The target is the antitoxin HipB from Pseudomonadota: MDFYFSTESEIRVELGQRLAKLRIAKSLTQSELALKAGVGIATLQRFEQGEGATLSTFIRLMTALGAIQELDILAQTKDVTINALEQYHALKDRKRVAKKKS

The starting binder is a nanobody of 124 residues: QVQLQESGGGLVQAGGSLRLSCATSTHLSRIDGVAWFRQAPGKEREFVAVLYWSSGSADYANSVKNRFTISRDNAKNTVYLQMNSLKPEDTAVYYCAADSPVKGSSSGDYVINWGQGTQVTVSS

Predicted structure:
Amino acid sequence: MDFYFSTESEIRVELGQRLAKLRIAKSLTQSELALKAGVGIATLQRFEQGEGATLSTFIRLMTALGAIQELDILAQTKDVTINALEQYHALKDRKRVAKKKS
Amino acid sequence: QVQLQESGGGLVQAGGSLRLSCATSTHLSRIDGVAWFRQAPGKEREFVAVLYWSSGSADYANSVKNRFTISRDNAKNTVYLQMNSLKPEDTAVYYCAADSPVKGSSSGDYVINWGQGTQVTVSS
């Protein structure tokens, strides 16, 4: 899903579904995840259904799933780095293949 | 609604051990698991350990792995947290938590119930 072209409701549904899939991949029921996160099961159920939650609840759920590090890159301001320049050059090399498409 | 009561806290020197108890008002088979959380002054309540009934497995916060052990005694309706190699950073109020069915819910909804907490203080 491309969030740039999505409504808020669509993003909430997608994030809820992603959290549910990760929970299932870790073999946790909703009750078990809710207990580990210290949140009510109804709160977790609403989040997984795409109804949203507080930021605190989202952080608790992501921490309990061992996925909190995925938030490290959100809303950071970054300076130009050698790695960013290397990525820039790699993209330039790929433009020949992409520009051939009519 | 389940009632929870923590006990076993106290003052202990760094490197020492304590065992916390979480007594439940109901048989342990009526809840899905027990978790321990802790809260230091001025900080958010944080996860420490959880024991799940369904799998029989436990999870621990990285900061307490290999030092803390969660266990249960069904005959006493009690869950324990054995805390070894205690550090000053472990100083906090420790809470146990359990989910239980919402009274009167036809869907079997659950809520989180918290104990009142027990103070653990680890001196250097």

The site is a mostly helical stretch of HipB, where hydrophobic Leu35 lies among polar Ser31, Glu32 and Lys36. Numbering is sequential along each chain and follows no antibody scheme. All structures and effects described here are computed predictions that no experiment has checked.

The binder's Ala35 (CDR1), Val50 (CDR2) and Ile112 (CDR3) gather around target Leu35, while its Tyr52 rests against target Leu28 and Glu32. Framework residues Phe37, Phe47 and Trp114 cover the target from Lys36 to Gly38. Binder Asp32 and Asp99 hydrogen-bond to target Ser31, Ser54 does the same with target Glu32, and Asp59 forms a salt bridge with target Lys36. This design is the first reference, and any mutant that improves on the reference takes its place.

The first mutant combines Gly33Tyr in CDR1 with Asp99Asn in CDR3, and is predicted to bind far more weakly. Gly33 only grazes target Leu35 in the reference, and Asp99 bonds to target Ser31. The mutant cannot be placed reliably on HipB, so its contacts are unknown. A ring may not fit where glycine sits, or the lost charge may matter, but the pair does not separate these causes.

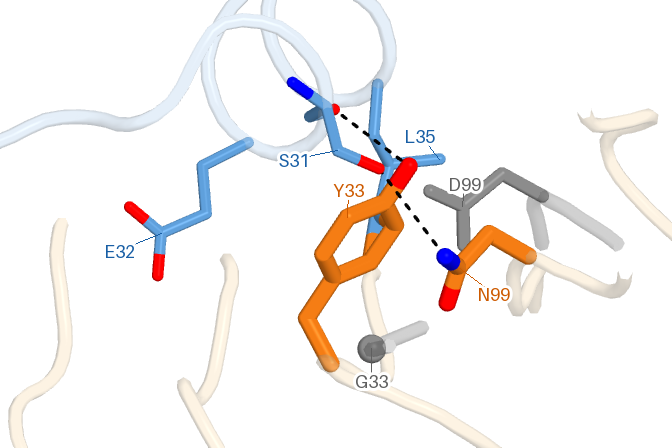
Gly33Tyr and Asp99Asn, with old side chains in gray, new ones in orange, and target Ser31, Glu32 and Leu35 in blue. Dashes in these pictures mark polar contacts in a single prediction; the discussion ignores those that don't recur across predictions.

Ser55Glu, in CDR2, is expected to reduce affinity sharply. The serine has no lasting contact to lose, yet the mutant finds no convincing position on the target. This loop faces target Glu32, so repulsion between two acids is a plausible cause.

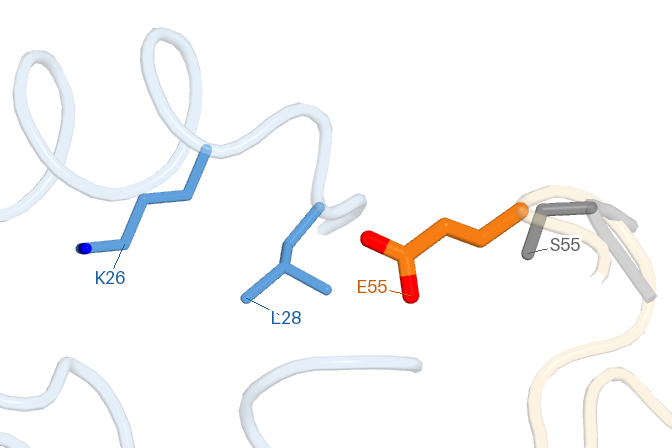
Ser55Glu, shown with target Lys26 and Leu28.

Tyr52Leu, also in CDR2, is predicted to weaken binding greatly. Tyrosine lies against target Leu28 and Glu32, whereas leucine leaves the model without a dependable complex. Leucine is hydrophobic, but its short, branched shape probably cannot replace the broad face of a ring.

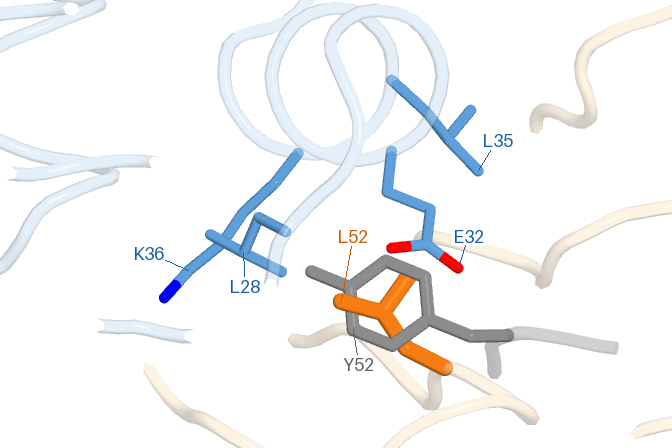
Tyr52Leu among target Leu28, Glu32, Leu35 and Lys36.

With Ala35Pro and Tyr52Asp together, the nanobody is far less likely to bind, by the model. The swaps alter the contacts with target Leu35 and with target Leu28 and Glu32, and no clear arrangement results. Proline could distort the binder's strand, and aspartate would put an acid beside target Glu32. Either might be enough.

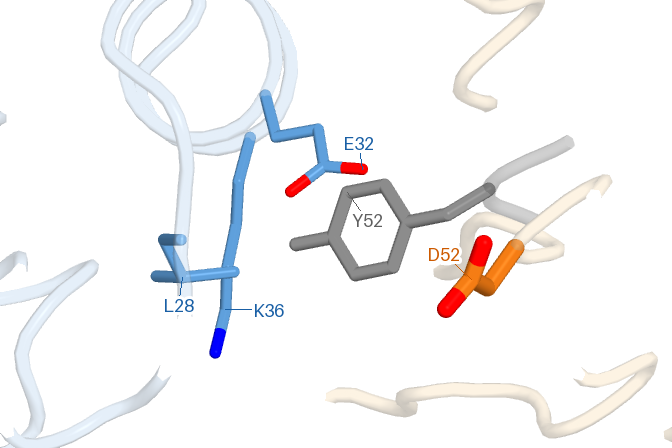
Tyr52Asp, overlaid on the reference pose, with target Leu28, Glu32 and Lys36.

Tyr52Met is expected to cost a great deal of affinity. Methionine is longer and more flexible than leucine and could in principle reach target Leu28, but it gives no trustworthy complex either. Hydrophobicity alone seems insufficient here.

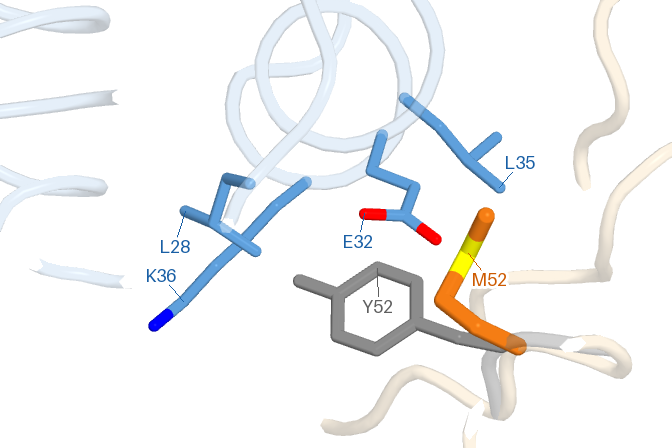
Tyr52Met, overlaid on the reference pose, beside target Leu28, Glu32, Leu35 and Lys36.

The Ala35Phe mutant is predicted to bind much more weakly. The binder's alanine meets target Leu35 with a single methyl group, and with phenylalanine the placement becomes uncertain. The small residue probably leaves a hollow for the target's leucine, which a ring would fill.

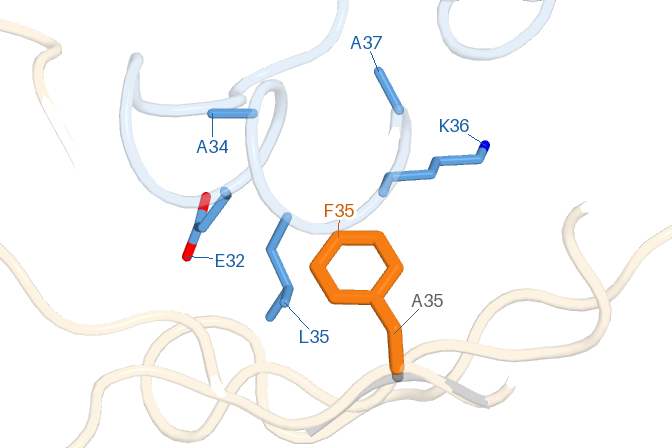
Ala35Phe, superimposed on the reference pose, with target Ala34, Leu35, Lys36 and Ala37.

Trp53Leu, in CDR2, is predicted to strengthen binding, and this mutant becomes the reference. Neither side chain keeps a contact with HipB, but the surroundings change. Binder Asp99 now leans on target Leu35, while Val50 parts from target Lys36, and the hydrogen bonds from Asp32 to target Ser31 and from Ser54 to target Glu32 disappear. These contacts do not explain the gain. Perhaps the loop settles more easily without the bulky tryptophan.

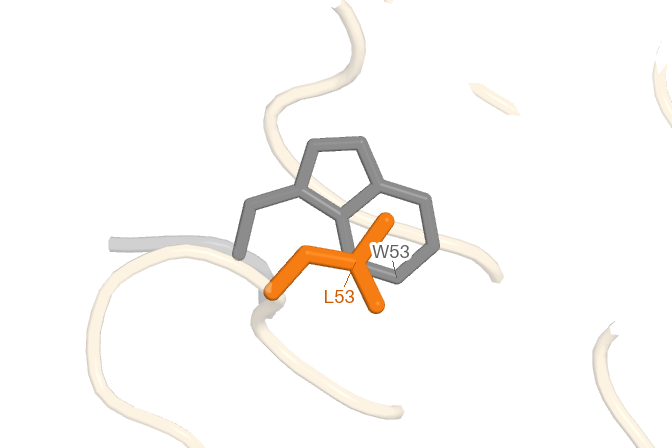
Trp53Leu, with no target residue near enough to be drawn.

Ile112Leu, in CDR3, is expected to reduce affinity. In the new reference, the isoleucine sits against target Gly38. Leucine reaches target Leu35 and Val39 as well, and the binder shifts, so that its Asp32 regains the bond to target Ser31 and its Tyr52 meets target Leu35. The added contacts do not account for the loss, though the shifted binder may fit less well overall. Touching more residues need not improve a design.

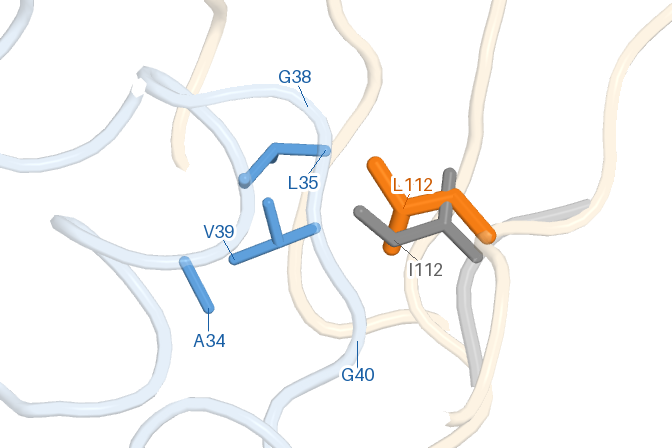
Ile112Leu, with the old binder overlaid on the new pose, near target Leu35, Gly38 and Val39.

Pairing Tyr52Phe with the CDR3 swap Lys103Arg is predicted to weaken binding. In the reference, Tyr52 also hydrogen-bonds to the backbone of target Glu32. Phenylalanine keeps the packing against target Leu28 and Glu32 but lacks the hydroxyl and loses that bond, and binder Trp114 leaves target Gly38. Position 103 has no regular partner with either residue, so the missing hydroxyl is the likelier cause, although it is not tested alone. The loss is milder than with leucine or methionine at 52, which suggests that the ring itself has value.

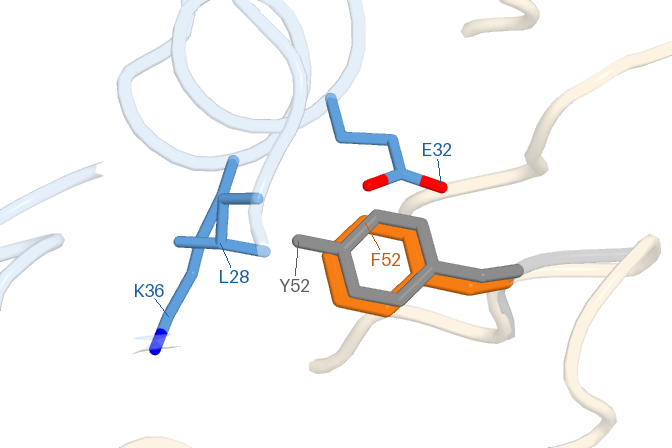
Tyr52Phe beside target Leu28, Glu32 and Lys36.

Asp32Tyr, in CDR1, makes the nanobody less likely to bind, by the model. The aspartate just brushes target Ser31, and tyrosine holds no contact at all, although binder Phe37 picks up target Lys36. A small polar group may be better suited to approaching the serine's hydroxyl.

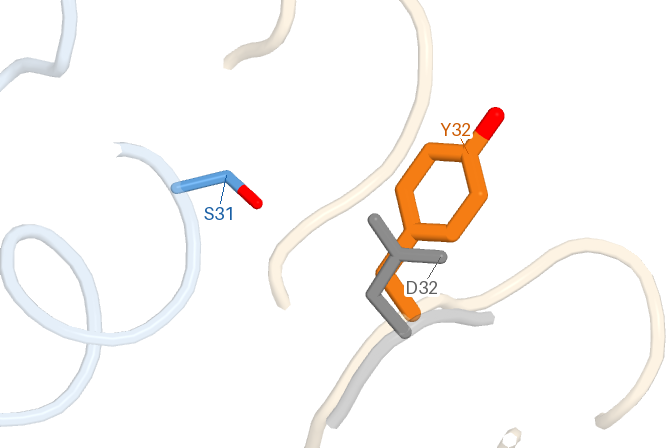
Asp32Tyr, shown with target Ser31.

A mutant carrying Ser55Thr and Asp99Lys is predicted to bind far more weakly. In the reference, Ser55 has no stable partner and Asp99 lies against target Leu35, while the mutant's placement is unresolved. Reversing a charge within the interface looks more disruptive than adding a methyl at its edge, but the two effects cannot be told apart.

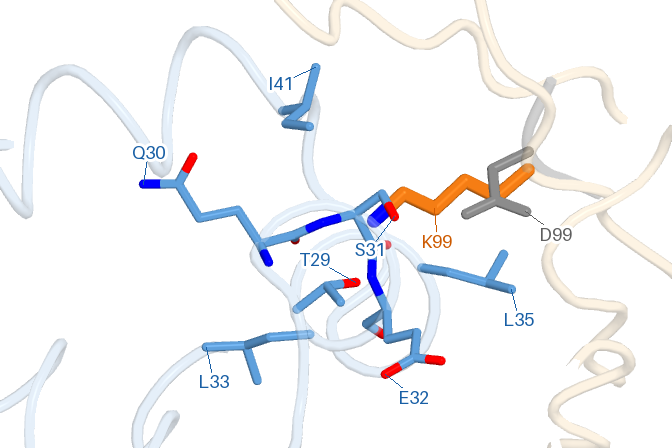
Asp99Lys, overlaid on the reference pose, among target Ser31, Glu32, Leu35 and Ile41.

Gly33Ile is expected to reduce affinity severely. Glycine makes only glancing contact with target Leu35, and isoleucine yields no credible complex. As the earlier mutant containing Gly33Tyr also hints, there may be no room for a large side chain, or the loop may need glycine's backbone freedom.

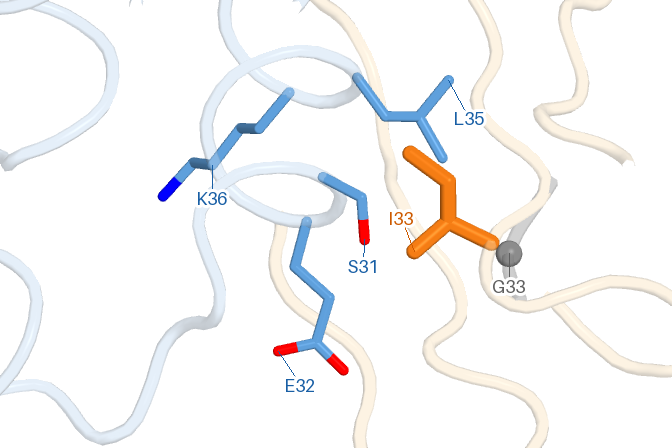
Gly33Ile, superimposed on the reference pose, with target Ser31, Glu32, Leu35 and Lys36.

Tyr52Leu, now made in the reference that carries Leu53, is again predicted to weaken binding greatly. It removes both the ring that covers target Leu28 and the hydroxyl available to the backbone of target Glu32, and no settled complex emerges. Changing the neighboring residue has apparently not made the tyrosine dispensable.

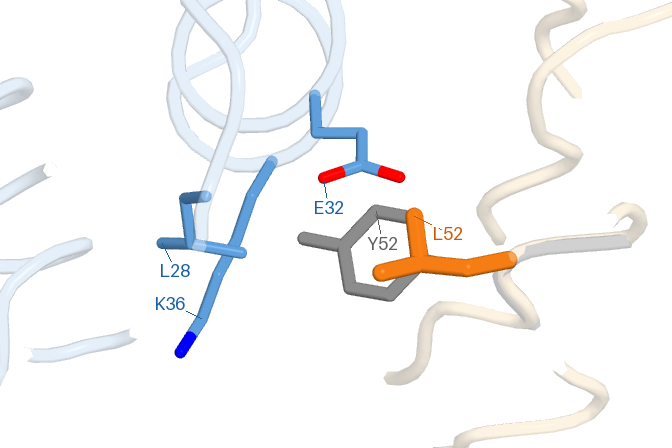
Tyr52Leu, overlaid on the reference pose, near target Leu28, Glu32 and Lys36.

Two CDR3 swaps, Asp99Tyr and Tyr110Ile, leave the nanobody much less likely to bind, by the model. Beforehand, Asp99 touches target Leu35 and Tyr110 spans target Ser31 and Ile41. Afterward, the geometry is too uncertain to read. Crowding at 99 and the loss of a ring at 110 could both contribute.

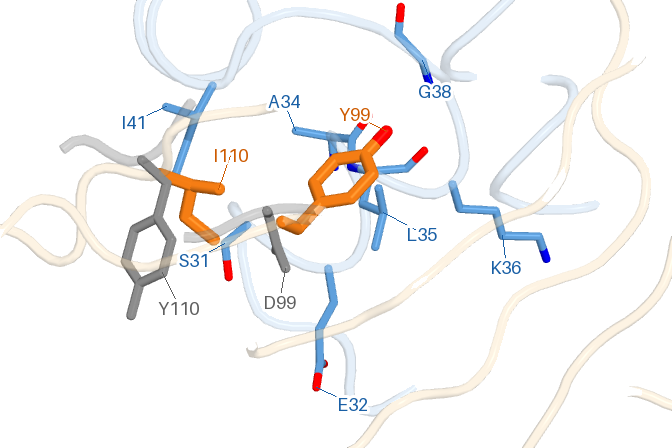
Asp99Tyr and Tyr110Ile, overlaid on the reference pose, with target Ser31, Leu35 and Ile41.

Asp99Arg with Ile112Val is expected to bring a large drop in affinity. The original residues touch target Leu35 and Gly38 respectively, and the mutant has no well-defined position. Valine shortens a hydrophobic side chain, while arginine adds bulk and positive charge. Every mutant so far that removes the acid at 99 fares badly, which is suggestive, though each carries a second swap.

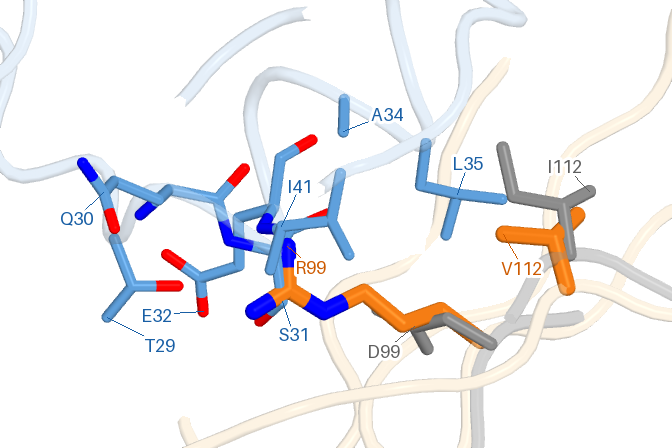
Asp99Arg and Ile112Val, superimposed on the reference pose, with target Ser31, Ala34, Leu35 and Ile41.

Asp32Asn with Ser55Arg is expected to enhance affinity, and both swaps join Leu53 in the reference. Asparagine skims target Ser31 just as aspartate does. Arginine, unlike the serine it replaces, reaches HipB, forming a salt bridge with target Glu32 and a hydrogen bond to the backbone of target Ser27. These contacts and the opposite result for Ser55Glu suggest that positive charge suits this position, although neither swap is tested alone and Asn32 may contribute too.

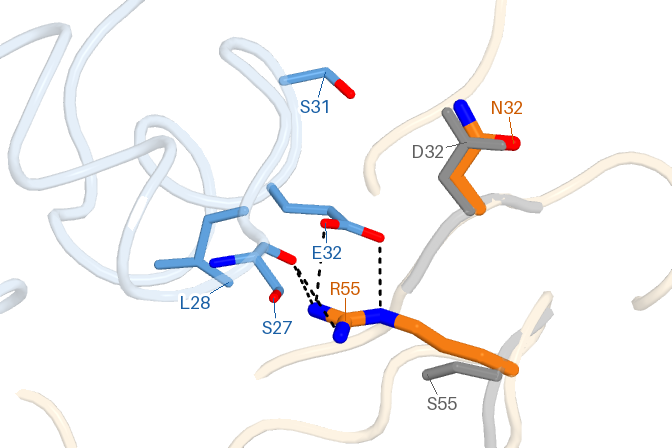
Ser55Arg and Asp32Asn, shown with target Ser27, Leu28, Ser31 and Glu32.

The Asp99Glu mutant is predicted to bind more tightly, and it becomes the reference. Before the swap, aspartate lies against target Ser31 and Leu35 and hydrogen-bonds to the serine. Glutamate keeps the packing but gives up the bond, and binder Asn32 now bonds to target Ser31 instead. One extra methylene may let the two binder residues fit around the serine more comfortably while preserving the negative charge.

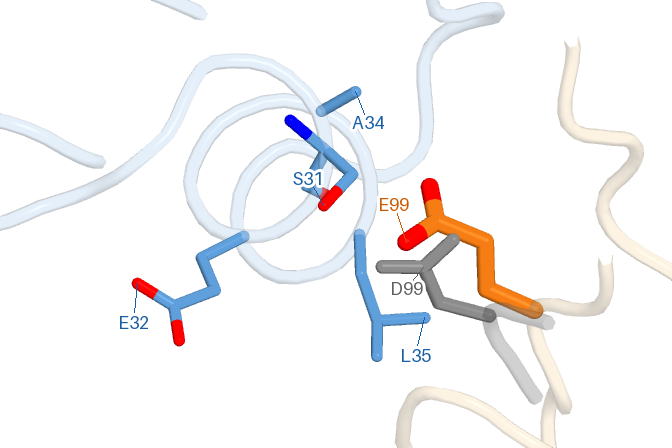
Asp99Glu among target Ser31, Glu32, Ala34 and Leu35.

The best design overall carries Asp32Asn, Trp53Leu, Ser55Arg and Asp99Glu. It is predicted to bind far more tightly than the starting nanobody, although confidence in its modelled interface is only moderate.

Its sequence is: QVQLQESGGGLVQAGGSLRLSCATSTHLSRINGVAWFRQAPGKEREFVAVLYLSRGSADYANSVKNRFTISRDNAKNTVYLQMNSLKPEDTAVYYCAAESPVKGSSSGDYVINWGQGTQVTVSS

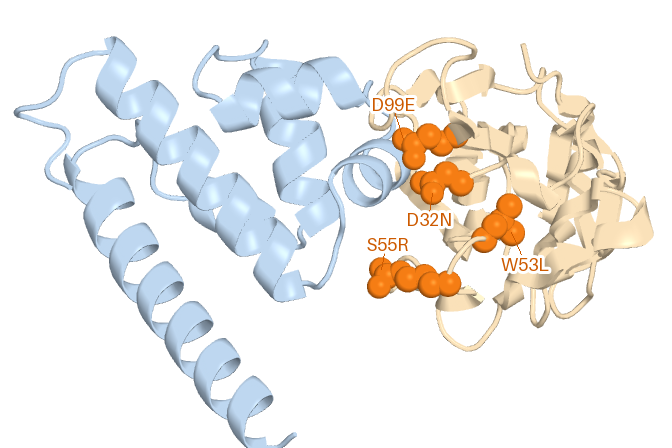
The whole final complex, with HipB in pale blue, the nanobody in pale orange, and side chains that differ from the start as orange spheres.

Against this face of HipB, the predictions favor a binder that surrounds target Leu35 without crowding it. That means small residues at binder positions 33 and 35, with Val50 and Ile112 supplying hydrophobic contact. They also favor tyrosine at 52, whose ring lies against target Leu28 and Glu32 and whose hydroxyl appears to anchor it to the backbone. The binder's Phe37, Phe47 and Trp114 cover target Lys36 to Gly38, and its Tyr110 meets target Ser31 and Ile41, although none of these aromatics is tested alone.

Around this core, the favored design pairs binder Arg55 with target Glu32 and binder Asp59 with target Lys36. It meets target Ser31 with a small polar residue at 32 and glutamate at 99, and it has leucine in place of tryptophan at 53, outside the contact surface. One untested mismatch remains, since binder Arg45 lies near the like charge of target Arg60. The predictions argue against bulky side chains at binder positions 32, 33 and 35, a nonaromatic residue at 52, an acid at 55, leucine at 112 and, less certainly, removing the negative charge at 99.